# A nanobody against an archaeal PUA-like domain

The starting design is a 126-residue nanobody that sits with all three binding loops against its target, an archaeal rRNA small subunit methyltransferase F RNA-binding PUA-like domain-containing protein.

Target sequence, possibly a single domain: MQKLKILNTREKRNILDSLKQIYDFNDKLDGVLFLSSKQKLFLLTGGFDVIEKGEERQLRIDKAGLYIGKVMPDGIRLSVEGSQLIGPSAKKNILEISDEQVEPWVKGEDLELNESQQGGYYLVKHKKDFLGCTRIVRGTAQNLISKNRRIKTLNI

Starting binder: QVQLQESGGGLVAAGGSLRLSCAASGNAKNLALMGWYRQAPGKERELVASITDDGSTNYADSVKGRFTISRDNAKNTVYLAMASLKPEDTAVYYCAASMKFPGSPGVSDPKNYAYWGQGTQVTVSS

Backbone model:
């Protein structure tokens, strides 16, 4: 079982402040936030069982919430699901990709950007769809989609 | 985005005391972890002390009982009170900060900190 820490009010505020700073996200996250030892964030909107042993609180994983992202030293790297949750209310750091870029992106490739882009964390968007998060470094949008979620063949 | 500025370094005799300050500016309200590192000539940078935004502290064994870290969240400022100073404490002291929450393996690893000050020199004469 993965050990998850329930975030308190101060810790949840830190997460919301970070999402506002990076993505200008101005909505609420309904539910309870959980943090893994690897800094992964989970949002649970339903009921859950909490197992307390000693000084630790543990969540039963079979009812675990949505994996929304990972806390980094300088920001929050959103998952695909996190980008879909956060993106509709975000106003900053949104990388719009072209029709031609969608297939390479969903297959796990980095994207070379044609214009100078400020570095940092961005939501990847195509039309109305949010396709995860990138970190832009020196004109390259790094693909952060996990291997298990990458599309190996796209049939149109 | 976050800028850290150290102050309070200087020359002090062995057995003396100093108090370092580090002010964070910019978007500094979400720094869950702040701390002090030091680097002596010819040595690697090492953790001295760290503190969370709720006041939990961690100290290097070499400074326990002599140094006290504290934090004023309203001013986004972290302090290091150094007492019973030894010549071995001579180093450049660096303030560091992170949005990561404590409790991860390797909390003393500098890679867990995204923001660093320019450093302040502390020199302890024998």
């Amino acid at each position: 079982m993965q050990k998850l820490k329930i975030l308190n009010t101060r810790e949840k505020r830190n997460i919301l402040d970070s999402l506002k700073q990076i993505y200008d996200f101005n909505d609420k996250l309904d539910g309870v936030l959980f943090l893994s030892s690897k800094q992964k964030l989970f949002l649970l909107t339903g009921g859950f069982d909490v197992i307390e042993k000693g000084e630790e609180r543990q969540l039963r994983i079979d009812k675990a919430g949505l994996y929304i992202g990972k806390v980094m030293p300088d920001g929050i790297r959103l998952s695909v699901e996190g980008s879909q949750l956060i993106g509709p209310s975000a106003k900053k750091n949104i990388l719009e990709i072209s029709d031609e870029q969608v297939e390479p992106w969903v297959k796990g490739e980095d994207l070379e950007l044609n214009e100078s882009q400020q570095g940092g964390y961005y939501l990847v968007k195509h039309k109305k769809d949010f396709l995860g998060c990138t970190r832009i470094v020196r004109g390259t949008a790094q693909n952060l989609i996990s291997k298990n979620r990458r599309i190996k063949t796209l049939n149109i | 985005q976050v800028q850290l500025q150290e102050s309070g370094g200087g020359l002090v005799a062995a057995g003396g005391s100093l108090r370092l300050s580090c002010a964070a500016s910019g978007n500094a309200k979400n720094l869950a972890l702040m701390g002090w590192y030091r680097q002596a000539p010819g040595k690697e940078r090492e953790l001295v002390a760290s503190i969370t935004d709720d006041g939990s502290t961690n100290y290097a064994d070499s400074v326990k009982g002599r140094f006290t870290i504290s934090r004023d969240n309203a001013k986004n400022t972290v302090y290091l009170a150094m007492a019973s100073l030894k010549p071995e404490d001579t180093a450049v002291y660096y303030c560091a900060a992170s949005m990561k929450f404590p409790g991860s393996p390797g909390v003393s690893d500098p890679k867990n900190y995204a923001y660093w000050g320019q450093g302040t020199q502390v020199t302890v004469s024998s």

Residues are numbered sequentially along each chain, not by an antibody scheme. Every structure and binding change here is a computational prediction, with no measurement to confirm it.

CDR1 and CDR2 face a helical stretch of the target. Binder N27 rests against target Q21, and binder N30 hydrogen-bonds to target S18 and Q21. The binder's D53 and D54 lie against target R10, with D53 also hydrogen-bonding to target N14.

In CDR3, M99 forms a backbone-to-backbone hydrogen bond with target P73, while binder K100, A114 and Y115 gather around the target's P73–D74 loop. Binder F101 lies on target E11, I15 and L35, and binder S104 hydrogen-bonds to target S37 and Q39.

Each step mutates the baseline, meaning the best design so far, and is compared with it.

## Around the target helix and along CDR3

Step 1 combines D53->Y in CDR2 with F101->L and N112->F in CDR3, and the predicted effect on binding is strongly unfavorable. The variant has no reliable pose, so only the old contacts can guide us. Tyrosine removes a negative charge beside target R10, leucine replaces the ring covering target I15 and L35, and phenylalanine adds bulk where N112 only grazes target P73. This step cannot separate their effects.

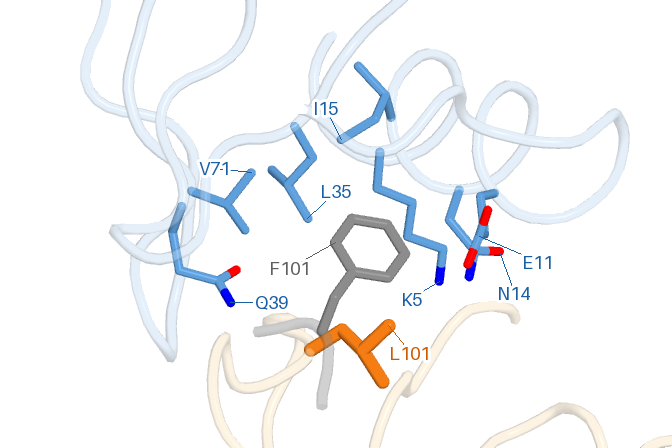
F101->L overlaid on the baseline pose, with the old side chain gray, the new one orange, and target residues including E11, I15 and L35 blue. The close-ups each come from a single predicted structure, whose polar contacts are dashed; only those that persist from model to model count as bonds in the text.

Step 2, K29->E in CDR1, is expected to weaken the complex greatly. Binder K29 has no lasting target contact, yet the glutamate variant cannot be placed with confidence. The charge reversal may disturb the loop or its electrostatic surroundings, but the contacts offer no explanation.

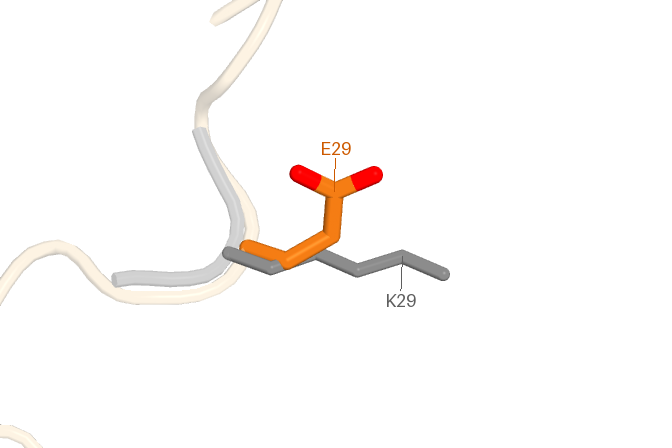
K29->E on the baseline pose, with no target residue near enough to draw.

Step 3 makes P102->L in CDR3, and the variant's predicted affinity decreases sharply. Binder P102 does not touch the target consistently, and no dependable pose emerges with leucine. Proline restricts the backbone, so it may help shape this version of the loop.

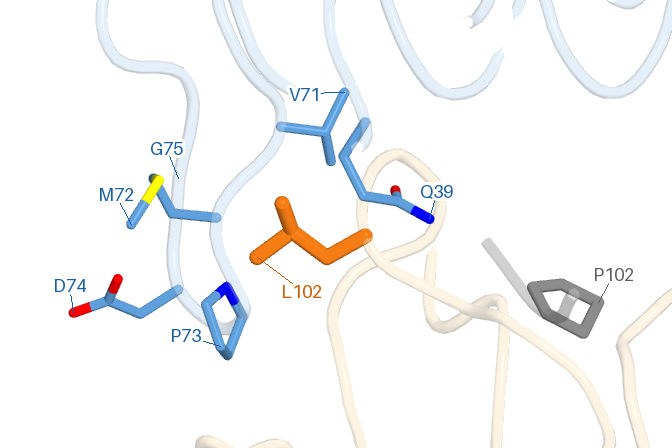
P102->L on the baseline pose, near target Q39 and V71 through G75.

Step 4 is S98->G, also in CDR3, which per the model probably lowers affinity by a wide margin. The serine only brushes target P73, and the glycine variant's placement is uncertain. With so little direct contact to lose, altered loop geometry is a plausible cause.

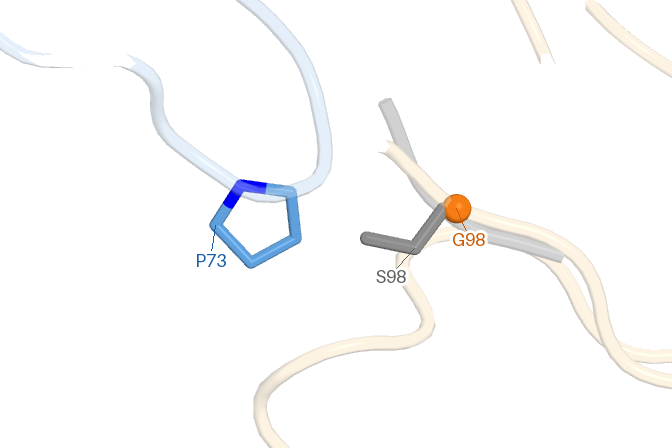
S98->G on the baseline pose, beside target P73.

In step 5, the N30->E substitution in CDR1 greatly reduces predicted affinity. The asparagine hydrogen-bonds to target S18 and Q21, whereas the variant finds no convincing pose. Glutamate is longer, charged and unable to donate a side-chain hydrogen bond, so it may fit those partners poorly.

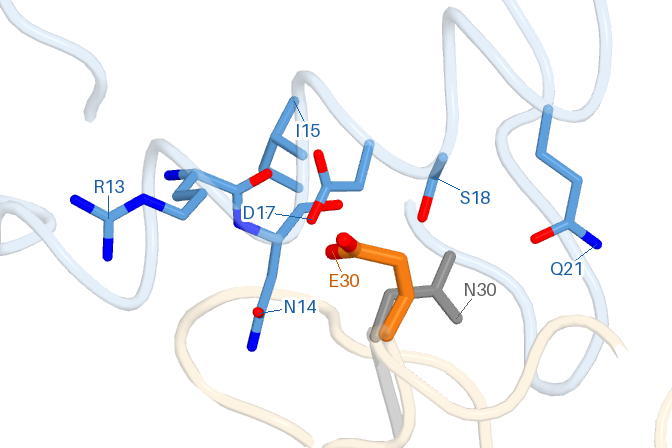
N30->E on the baseline pose, facing target residues including D17, S18 and Q21.

Step 6 makes S104->R in CDR3, and predicted binding heads steeply downward. The serine hydrogen-bonds to target Q39 and the backbone of target S37. The variant gives no trustworthy pose, but a long, charged arginine seems unlikely to reproduce the close geometry of a small hydroxyl.

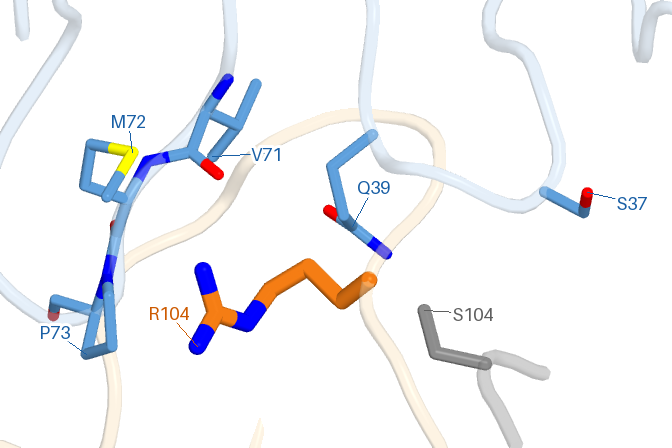
S104->R on the baseline pose, with target S37, Q39 and V71 through P73.

Step 7 tries D53->Y alone, and its computed effect on binding is strongly unfavorable. The pose is again unresolved. A small acid probably suits the space beside target R10 and N14 better than a neutral ring. This mutation could account for step 1 by itself, though that does not clear the other two.

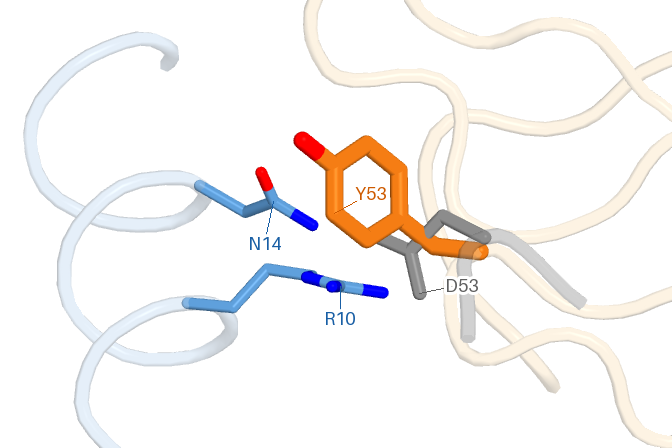
D53->Y on the baseline pose, next to target R10 and N14.

## Light contacts at target P73 and N14

Step 8, K111->H in CDR3, is expected to weaken the complex, though less severely than the earlier steps. The lysine hardly reaches target P73, and the histidine variant has no clear placement. Histidine is shorter and mostly uncharged, but such a faint contact does not explain the loss. The starting design remains the baseline.

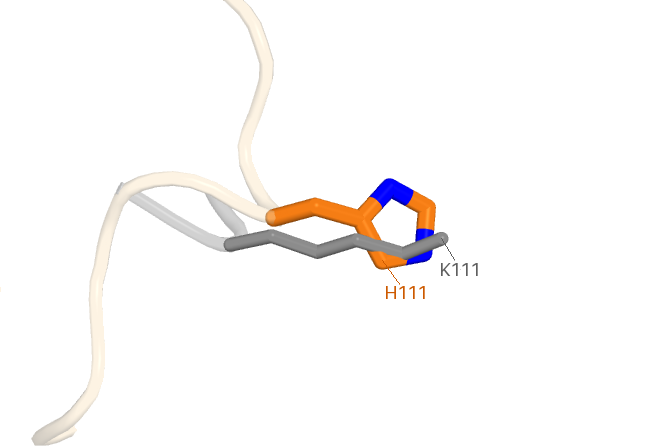
K111->H, with no target residue within drawing range.

Step 9 makes A32->Q in CDR1, and the variant's predicted affinity increases, making it the new baseline. Both side chains only skim target N14. The differences lie elsewhere: binder K29 and N30 now lean on target D17, while binder D53 stops packing against target R10. The longer polar side chain may adjust how CDR1 meets the helix.

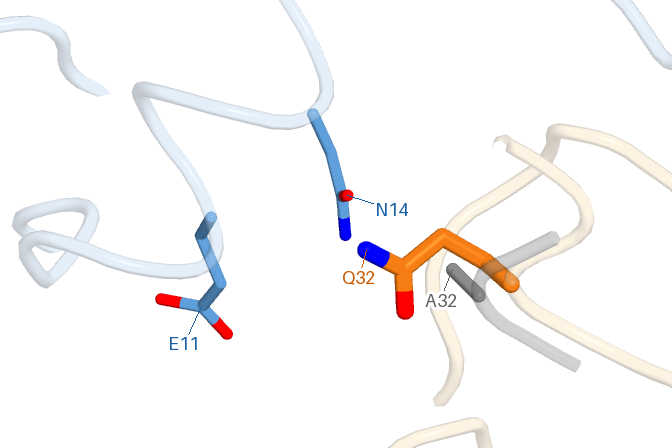
A32->Q beside target E11 and N14.

## Between the target helix and the P73 loop

Step 10 is K100->L in CDR3, which per the model probably boosts affinity, so it joins A32->Q in the baseline. Leucine keeps the lysine's contacts with target Q39, M72 and P73 and adds target V71. This largely nonpolar surface plausibly prefers a branched hydrocarbon to a charge that needs water. Meanwhile, binder N30 settles against target S18, and the recent contacts with target D17 disappear.

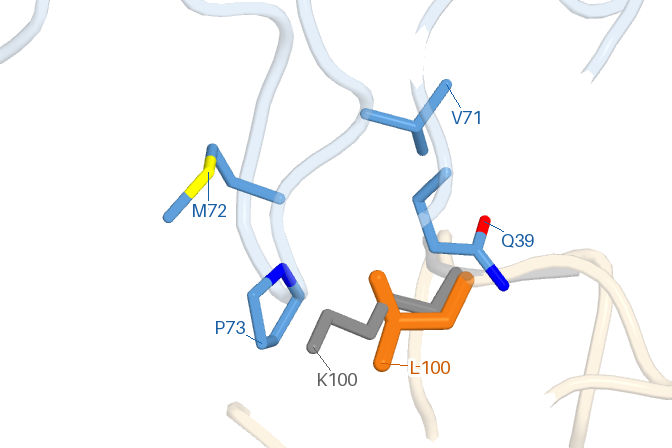
K100->L against target Q39, V71, M72 and P73.

In step 11, the S98->A substitution sharply reduces predicted affinity. Alanine presses on target P73, which serine only brushed, and the binder shifts. Its L100 gains contacts with target N14 and S18 and a backbone hydrogen bond with target P73. However, binder N30 lets go of target S18, and binder D53 loses its hydrogen bond to target N14. Here those losses appear to outweigh the gains.

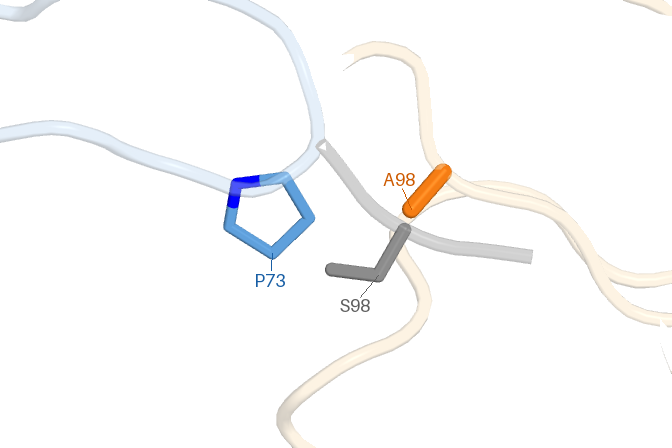
S98->A next to target P73.

Step 12 repeats P102->L on the current baseline, and predicted binding moves in neither direction to speak of, so the mutation is not kept. Unlike proline, leucine reaches target E11, I15, L35 and V71 in a shifted pose. Binder S98 gains packing with target P73, and hydrogen bonds form from the binder's N30 backbone to target Q21 and from binder Q32 to the target's N14 backbone.

In exchange, binder N27 leaves target Q21 and binder N30 leaves target S18, an apparently even trade. The same mutation was very costly in step 3, so A32->Q, K100->L or both have changed what this position tolerates.

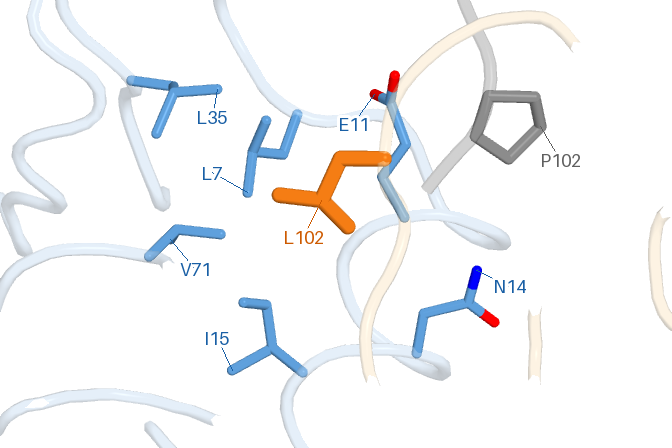
P102->L with the old binder overlaid on the new pose, among target residues including E11, I15, L35 and V71.

## The flanks of CDR3 and the CDR1 edge

Step 13 combines S104->I, Y113->G and A114->V in CDR3, with a strongly unfavorable predicted effect on binding. No reliable pose results. Isoleucine lacks the hydroxyl that serine offers target S37 and Q39. Glycine removes a ring that scarcely meets target P73 but may support the loop, and valine adds bulk against target P73 and D74. Any of these could contribute.

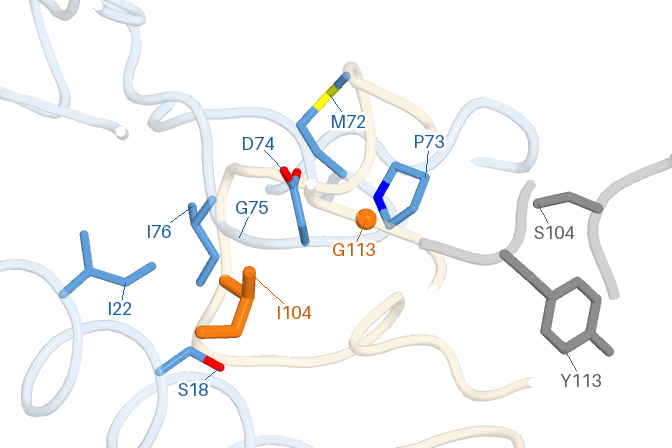
S104->I and Y113->G on the baseline pose, with target S18, I22 and M72 through I76.

Step 14 brings together Q32->Y, F101->N and A114->H, and is expected to weaken the complex greatly. In the baseline, binder Q32 lightly touches target E11 and N14, binder F101 covers target E11, I15, L35 and V71, and binder A114 fits against target P73 and D74. Asparagine would cover that mostly hydrophobic patch poorly, and the two new rings may crowd their neighbors. Without a dependable pose or single mutants, the cause stays open.

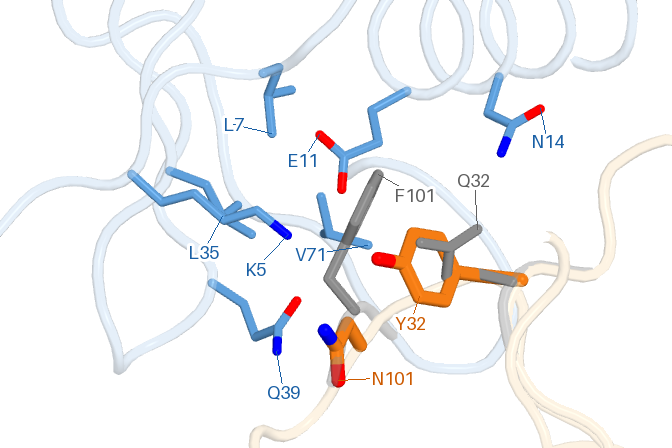
F101->N and Q32->Y on the baseline pose, near target residues including E11, N14, L35 and V71.

Step 15 combines A28->V in CDR1 with S98->A and P102->L in CDR3, and the variant's predicted affinity increases. All three enter the baseline. Binder V28 just reaches target Q21, where alanine had no stable contact. Binder A98 turns a glancing touch on target P73 into packing, and binder L102 engages target E11, I15 and V71, which proline did not.

The pose shifts too. Binder N27 leaves target Q21 and binder N30 leaves target S18, but the backbones of binder K29 and N30 now hydrogen-bond to target Q21. On the same baseline, S98->A alone was very costly and P102->L alone was neutral. They may support the shifted pose better together, although A28->V is never tested alone and its share is unknown.

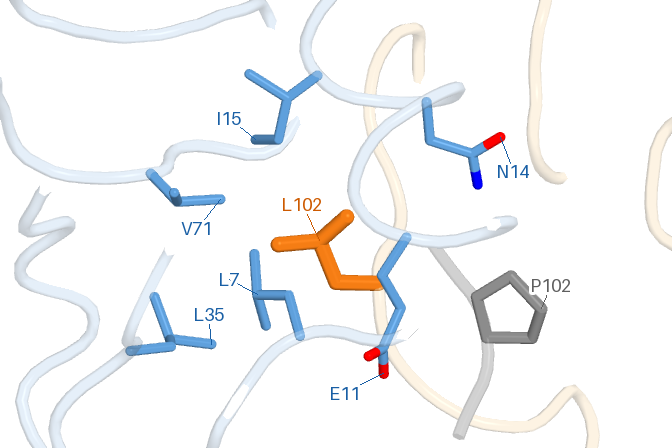
P102->L with the old binder laid onto the new pose, beside target residues including E11, I15 and V71.

Step 16 is P105->Y in CDR3, which per the model probably leaves affinity about the same, so proline stays. The proline makes no persistent target contact, while tyrosine lies across target L35, Q39 and V71. The added packing may be offset by the loss of proline's rigidity.

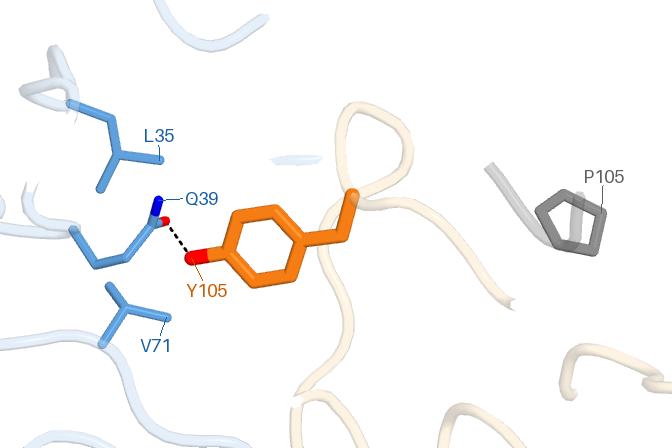
P105->Y with the old binder overlaid on the new pose, near target L35, Q39 and V71.

## The whole interface

The best design is the one from step 15, carrying A28->V, A32->Q, S98->A, K100->L and P102->L. It is predicted to bind far better than the start, with a confidently modelled interface.

Final binder: QVQLQESGGGLVAAGGSLRLSCAASGNVKNLQLMGWYRQAPGKERELVASITDDGSTNYADSVKGRFTISRDNAKNTVYLAMASLKPEDTAVYYCAAAMLFLGSPGVSDPKNYAYWGQGTQVTVSS

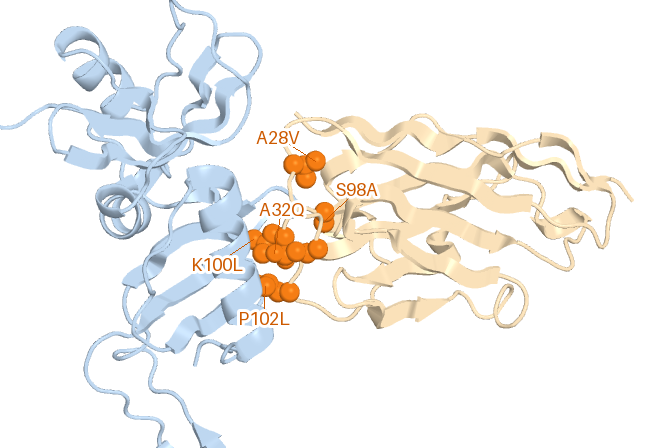
The final complex, with the target pale blue, the binder pale orange and the side chains that differ from the start as orange spheres.

The predictions favor a hydrophobic CDR3 set between the target's helix and its P73 loop. Leucine suits binder position 100, where it ends up against target N14, I15, S18, V71, G75 and I76. Binder M99 reaches target Q21, I22 and D74, and both residues hydrogen-bond through their backbones to target P73. Binder A114 and Y115 stay on that loop, while a small A98 and an aliphatic L102 are favored only as a set with V28.

Along the helix, the predictions favor polar partners: a glutamine at binder position 32 and the backbone of binder F101 for target N14, the CDR1 backbone for target Q21, and an acidic binder D54 for a salt bridge with target R10.

On the starting binder, they argue against glutamate at 29 or 30, tyrosine at 53, glycine at 98, arginine at 104 and histidine at 111. They also caution against judging a mutation by its new contacts alone, since added packing can bring no gain, or a loss when hydrogen bonds elsewhere give way.